Target, an isochorismatase-like domain-containing protein: MKRALLVIDVQREYFDGAFPIRHPVGHLESILEVMDQARNAKVPTAVIRHHQPDPDSPVFCKNSEMWQLHPEVESRHRDALIDKALPGSFTNTDLDEFLKSNDVDTVSIAGYMTQVCCDTTARQAFHRGYQVEFLSDATGTLDVSNKAGSVTAEQLHESILVAQQMFISDVIDRNEWSGRL

Starting design, a minibinder of 64 residues: GRERRERIRELRFRLRAAREIAAFIRNYAELNMDPGSPEYIKLMELLAQANRVIARLEAELEAA

Computed backbone of the complex, before any changes:
């Protein structure tokens, strides 16, 4: 297996902004550990950074403080920094070119949010022919309420993990992932 | 023409995103925060900003 690590949308908005990630406990520490493991094993790493396309957006506004990568992610090794404006990390980006140039056949998913950019990117990778590892303790989310209903961060995260495992991804934690490097 | 249809699709996409952001902020603040707290007040300011984006996009879409 030739892996690449995707570190998706680990931005200040999810810590100090409007969307504080709540589950799982230790989500940031897990992401940082996985990045360090990737560097030590020479696994290519793409850091993905999201922005809302509207320049007046109150959230994920390009070039704002809240749009910046979390400082501990910014300071760590990466082989690519990819900006995106849609949930899927492949859409209108150079991600597939990065993966192909590194002869990647397996994509490992870390970052936020479990049910949006992580889920969408995993499904995009699957349909492109990649094997997908979805890192259960290095992805995360928060409580969501909308017209379809209300779920806690835990309910949402676990439901998406179960759905991913069904046909899309191999759902593993950081310790199992480390053992595969 | 083609350019007009592309602009309308772009405006509709941005409008949907702004509406979802506004709904999320409103629901999250109501479920998780005490009214009048600093955190609640900050979210209400962001909600007001989201509503201004919605109003602008609605006007642009009507004019398109």
């Amino acid at each position: 297996m030739k892996r690449a690590l995707l570190v998706i949308d680990v931005q200040r908005e999810y810590f100090d902004g409007a969307f504080p990630i709540r589950h799982p406990v230790g989500h940031l520490e897990s992401i940082l550990e996985v990045m360090d493991q990737a560097r030590n094993a020479k696994v290519p790493t793409a850091v993905i950074r999201h922005h809302q396309p509207d320049p007046d957006s109150p959230v994920f506004c390009k070039n704002s403080e809240m749009w910046q990568l979390h400082p501990e992610v910014e300071s760590r090794h990466r082989d690519a920094l990819i900006d995106k404006a849609l949930p899927g990390s492949f859409t209108n980006t150079d991600l597939d070119e990065f993966l192909k140039s590194n002869d990647v056949d397996t994509v490992s998913i870390a970052g936020y949010m479990t049910q949006v950019c992580c889920d969408t990117t995993a499904r995009q990778a699957f349909h492109r022919g990649y094997q997908v590892e979805f890192l259960s303790d290095a992805t995360g989310t928060l409580d969501v309420s909308n017209k379809a209903g209300s779920v806690t961060a835990e309910q949402l995260h676990e439901s998406i993990l179960v759905a991913q495992q069904m046909f899309i991804s191999d759902v593993i934690d950081r310790n199992e992932w480390s053992g595969r490097l | 023409g083609r350019e007009r249809r592309e602009r309308i699709r772009e405006l509709r996409f941005r409008l949907r995103a702004a509406r979802e952001i506004a709904a999320f902020i409103r629901n999250y603040a109501e479920l998780n925060m005490d009214p009048g707290s600093p955190e609640y007040i900050k979210l209400m300011e962001l909600l007001a900003q989201a509503n201004r984006v919605i109003a602008r996009l609605e006007a642009e879409l009507e004019a398109a």

The site is mostly loops. The target offers nonpolar side chains such as Phe19, Pro58, Val59 and Leu142, the acidic pair Asp54 and Asp56, and a strand running from Val144 to Asn146. The binder meets them with two helices. Every structure and every verdict on binding here comes from computation, not measurement. Each mutant is compared with the parent, the best design up to that point.

## Positions 21 and 24

Consider I21H+F24Y. Does it raise, lower, or preserve predicted binding to the target?

Lowers it. Both positions are on the first helix. His21 keeps the isoleucine's contacts with target Gln52 and Val59 and adds Phe19, while Tyr24 meets target Phe19 and Leu142 as the phenylalanine does. Both changes bring polar groups into largely nonpolar surroundings, which may be the cost, though their effects cannot be separated.

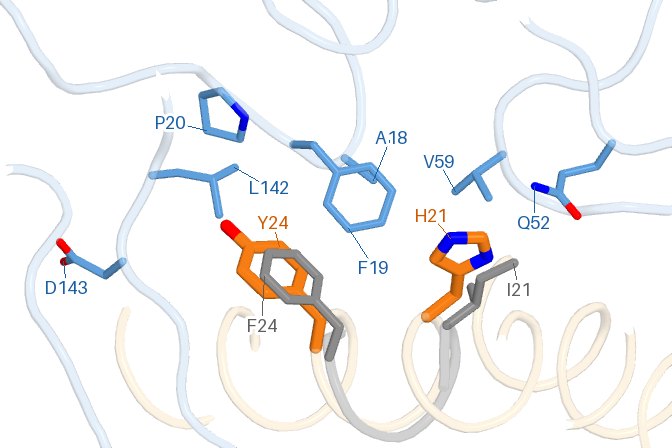
I21H+F24Y, with old side chains in gray, new ones in orange, and target residues including Phe19, Gln52, Val59 and Leu142 in blue. The close-ups each come from a single predicted structure, whose polar contacts are dashed; the text counts only contacts that most of the models share.

## Position 28

Hypothetically, would Y28V make this binder worse at binding the target or better?

Better, by prediction. On the first helix, Tyr28 lies against target Pro20 and Leu142, whereas valine meets Phe19 and Leu142. Binder Ala17, Phe24 and Ile25 gain contacts with target Pro53, Met113 and Phe19 respectively, although binder Gln49 loses its hydrogen bond to the backbone of target Asp56. The smaller side chain probably lets the helix settle more snugly. This mutant becomes the parent.

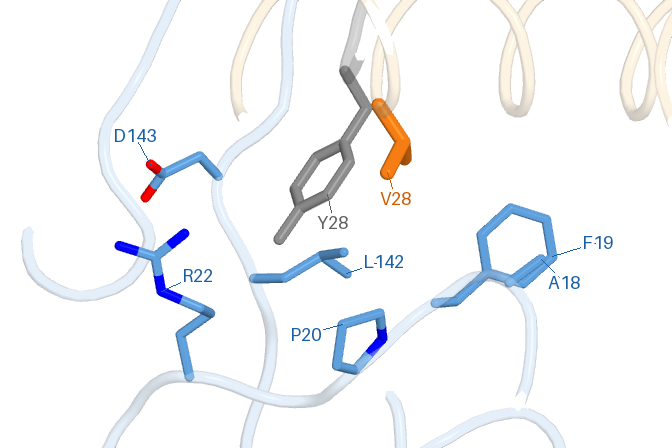
Y28V beside target Phe19, Pro20 and Leu142.

## Positions 14 and 49

Does the binder bind the target better with R14M+Q49H?

No, it is predicted to bind worse. Arg14, on the first helix, contacts target Pro53 and forms a salt bridge with Asp54; uncharged methionine only rests against Asp54. On the second helix, His49 keeps the glutamine's contact with target Pro58 and adds hydrogen bonds to Asp56, but binder Leu46 and Ala50 come away from that proline. The lost salt bridge and packing plausibly outweigh the new bonds.

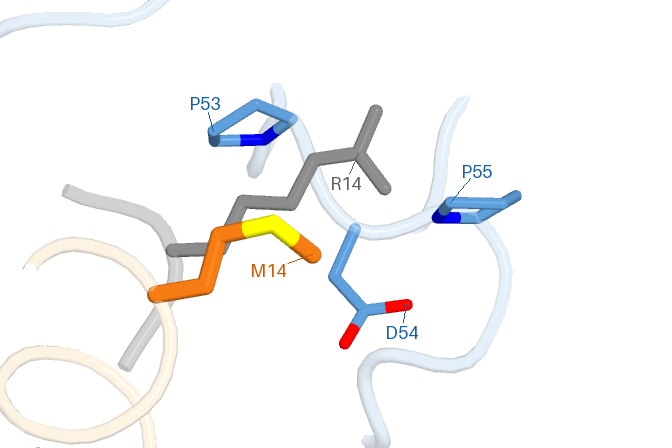
R14M beside target Pro53, Asp54 and Pro55.

## Positions 42 and 57

Consider K42E+L57M. Is binding expected to rise, fall, or hold?

To fall. Both sit on the second helix. Position 42 has no lasting contact with the target as lysine or glutamate, and either residue at 57 only grazes target Asp54. Elsewhere, binder Phe13, Arg14 and Ala17 lose target Pro53, while contacts with target Pro58 and Asp56 are gained. The changed residues' own contacts do not explain the result.

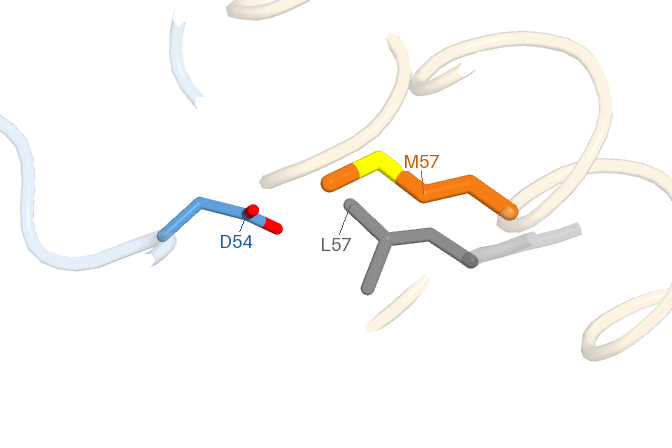
L57M near target Asp54.

## Positions 50 and 56

Would A50L+R56A make the binder worse or better?

Far worse, in the prediction. In the parent's second helix, Ala50 sits against target Pro58 and Arg56 forms salt bridges with target Asp54 and Asp56. The mutant cannot be placed reliably on the target, so its contacts are unknown. Leucine may crowd the proline, and alanine cannot pair with the acids; either or both could be responsible.

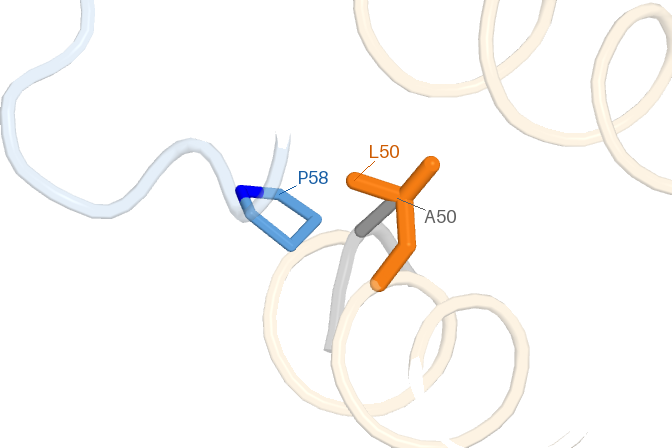
A50L beside target Pro58.

## Positions 18 and 33

Is the binder predicted to bind better with A18T+M33Y?

Yes, better. On the first helix, binder Ala18 brushes target Gln52, and threonine brushes Asp54 as well. In the binder's loop, Met33 has no settled partner, while tyrosine lightly touches target Pro20 and Arg22. The backbone of binder Ala17 also gains a hydrogen bond to target Gln52, so the benefit may be indirect. Both changes are carried forward.

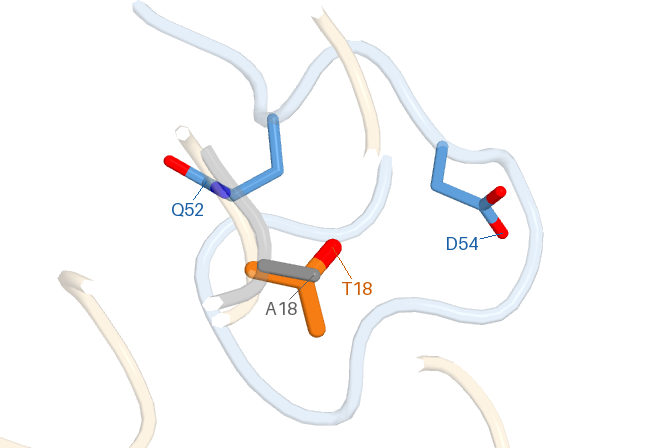
A18T near target Gln52 and Asp54.

## Position 33

Consider Y33W. Does it raise, lower, or preserve modelled binding?

Roughly preserves it. The tyrosine's faint contacts with target Pro20 and Arg22 disappear, and tryptophan finds no stable replacement. That suggests this loop position contributes little directly. The parent keeps Tyr33.

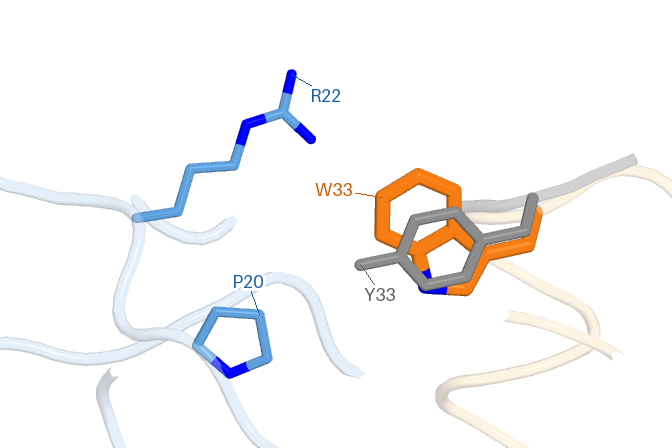
Y33W near target Pro20 and Arg22.

## Position 27

Hypothetically, would N27T make binding worse or better?

Neither; the prediction is about the same. Asn27, on the first helix, lies against target Ser145 and hydrogen bonds to its backbone. Threonine does both and also reaches target Val144. Either small polar side chain seems to suit this strand, and the parent is unchanged.

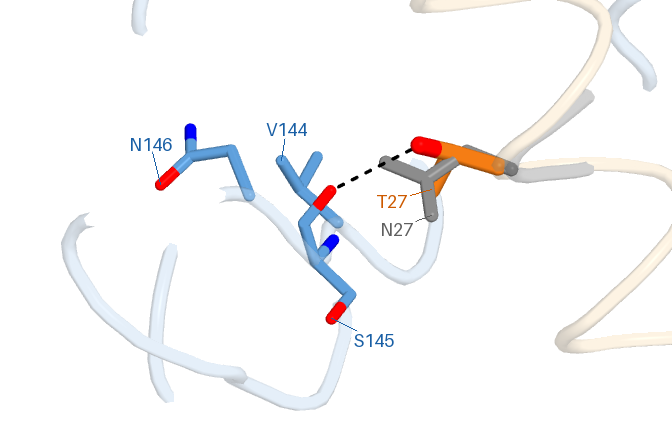
N27T beside target Val144, Ser145 and Asn146.

## Positions 14 and 18

Does the binder bind the target better with R14K+T18A?

No, computed binding is worse. Lysine keeps the positive charge but loses the arginine's salt bridge to target Asp54 and its contact with Pro53. Binder Ala18 gives up the threonine's light contacts, the hydrogen bond from binder Ala17 to target Gln52 goes, and binder Ile21 leaves target Phe19. Arginine's reach and broad charged group may matter, although the change at 18 could share the blame.

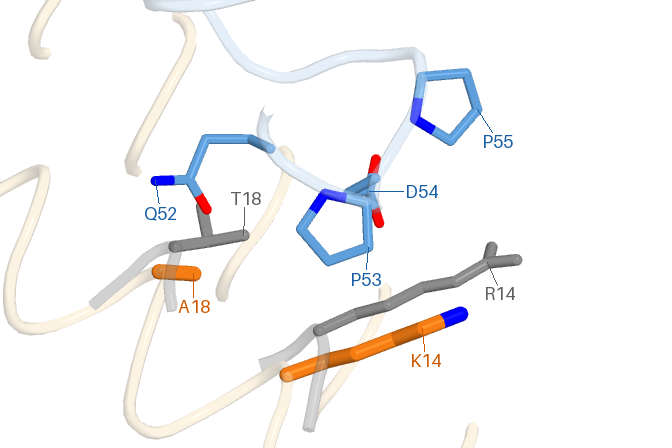
R14K+T18A beside target Gln52, Pro53 and Asp54.

## Positions 31 and 33

Take L31A+Y33E. Does predicted binding rise, fall, or stay level?

It rises. Ala31, on the first helix, covers target Asp143, Val144 and Ser145 as leucine does, while Glu33 drops the tyrosine's faint contacts. Binder Asn27 now bonds to target Ser145 backbone to backbone, replacing its earlier hydrogen bond, and reaches Asn146. Binder Glu30 also meets target Ser145, though binder Ile21 and Phe24 lose target Phe19 and Leu142 respectively. Less bulk at 31 may let the helix approach the strand, but neither change is tested alone. Both join the parent.

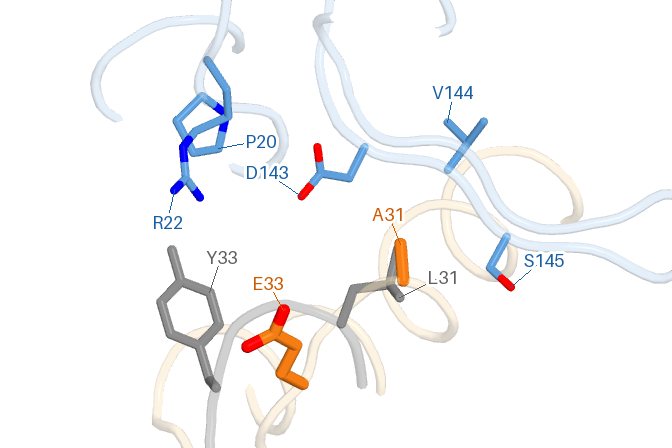
L31A+Y33E with target Pro20, Arg22 and Asp143 to Ser145.

## Positions 17 and 49

Would A17S+Q49E leave the binder worse or better at binding?

Neither better nor worse, as modelled. Like alanine, Ser17 on the first helix touches target Pro53 and bonds to Gln52 through its backbone. Like glutamine, Glu49 rests on target Pro58. Binder Leu46 gains a contact with target Ala18, but the interface seems largely indifferent, and neither change is kept.

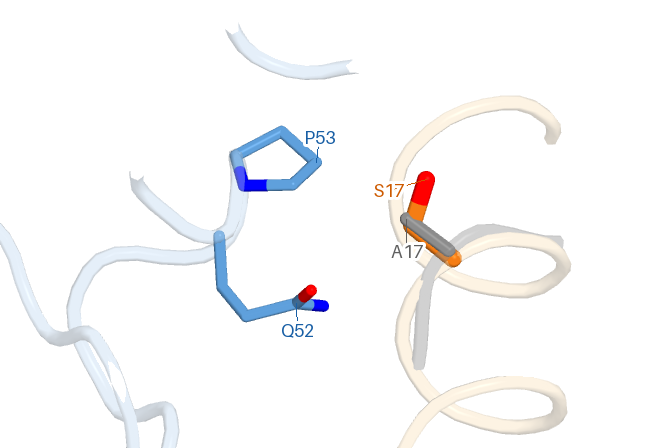
A17S beside target Gln52 and Pro53.

## Position 28 again

Does the binder bind the target better with V28Y?

No, it is predicted to be far worse. Valine nestles against target Phe19 and Leu142, whereas tyrosine meets Pro20 instead. Binder Phe24 trades target Met113 for Leu142, binder Phe13 loses target Ala85, and binder Ala17 loses its bond to target Gln52, though binder Asn27 regains contacts with target Ser145. The large ring appears to displace the helix, in agreement with Y28V.

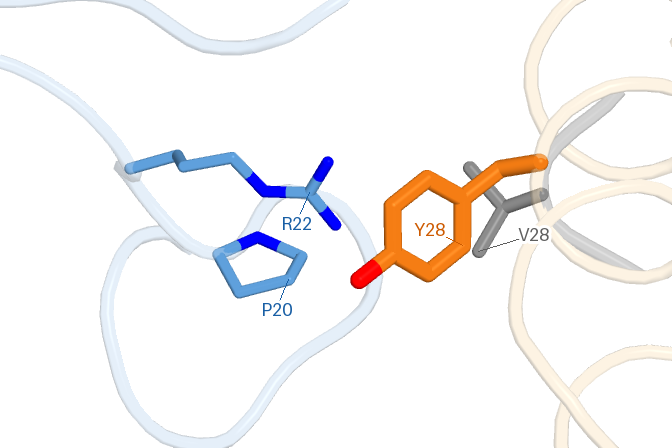
V28Y near target Pro20 and Arg22, with the old binder laid onto the new pose.

## Positions 31 and 50

Consider A31S+A50M. Does it raise, lower, or preserve computed binding?

Lowers it. Ser31 keeps the alanine's contacts and adds a hydrogen bond to the backbone of target Asp143, and Met50 still meets target Pro58. Binder Ile21 and Asn27 gain contacts, but binder Val28 loses target Phe19. The contacts give no clear explanation; bulk at 50 or the cost of burying a hydroxyl at 31 may contribute.

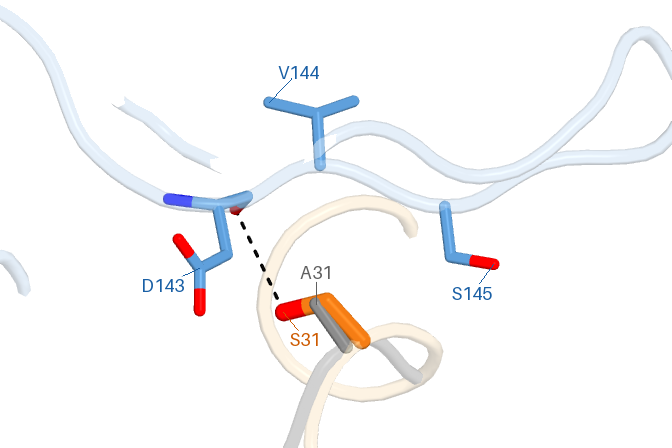
A31S beside target Asp143, Val144 and Ser145.

## Position 43

Hypothetically, would L43S make this binder worse or better?

Worse, by prediction. Leu43, on the second helix, lies against target Ala18 and Phe19, and serine holds on to neither. Binder Leu46 picks up target Ala18 but leaves Val59. A short polar side chain probably leaves this nonpolar patch poorly covered.

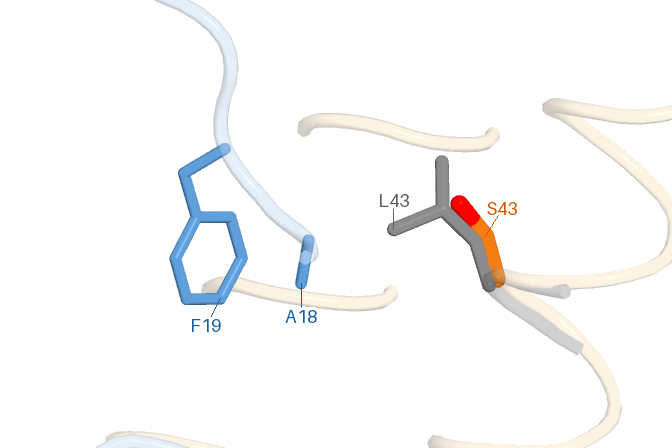
L43S beside target Ala18 and Phe19.

## Position 24

Is the binder expected to bind better with F24A?

No, far worse. Phe24 spans target Phe19 and Met113, while alanine reaches only Phe19. Along the same helix, binder Phe13 loses target Ala85, and binder Ala17 loses target Gln52 and Pro53. New contacts with target Pro58, Ser145 and Asp56 do not compensate. The ring likely anchors the whole helix.

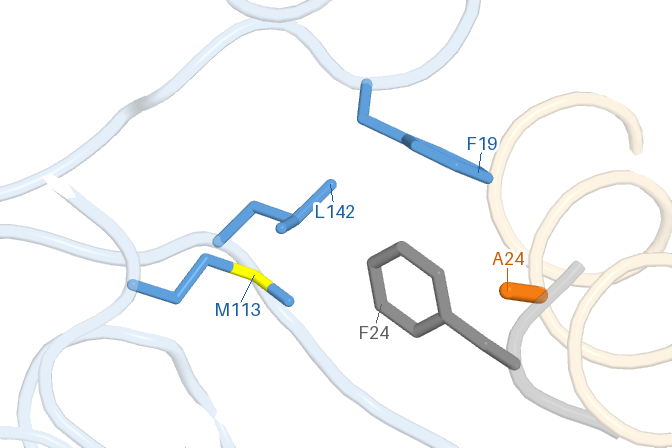
F24A beside target Phe19, Met113 and Leu142.

## What the target wants

The best design carries A18T+Y28V+L31A+M33E and is predicted to bind far better than the start, with a confidently modelled interface.

Its sequence: GRERRERIRELRFRLRATREIAAFIRNVAEANEDPGSPEYIKLMELLAQANRVIARLEAELEAA

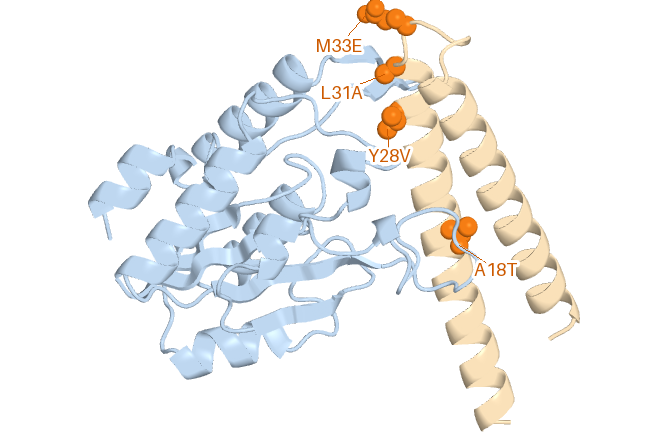
The final complex, with the target pale blue, the binder pale orange, and side chains that differ from the start as orange spheres.

The predictions favor a nonpolar cluster around target Phe19: phenylalanine at binder position 24, compact valine at 28 and leucine at 43. Single changes support each of these. On the less direct evidence of paired changes, they favor arginines at binder 14 and 56 facing the target's Asp54 and Asp56 loop, alanine at binder 31 against the target's strand, alanine at binder 50 against target Pro58, and perhaps isoleucine at 21 and threonine at 18. Binder positions 17, 27, 33 and 49 tolerate the similar side chains tried there.

The predictions most clearly disfavor tyrosine at 28, removing the ring at 24 and serine at 43. They also suggest avoiding larger residues at 50 and the loss of either arginine, even in mutants that gain hydrogen bonds elsewhere.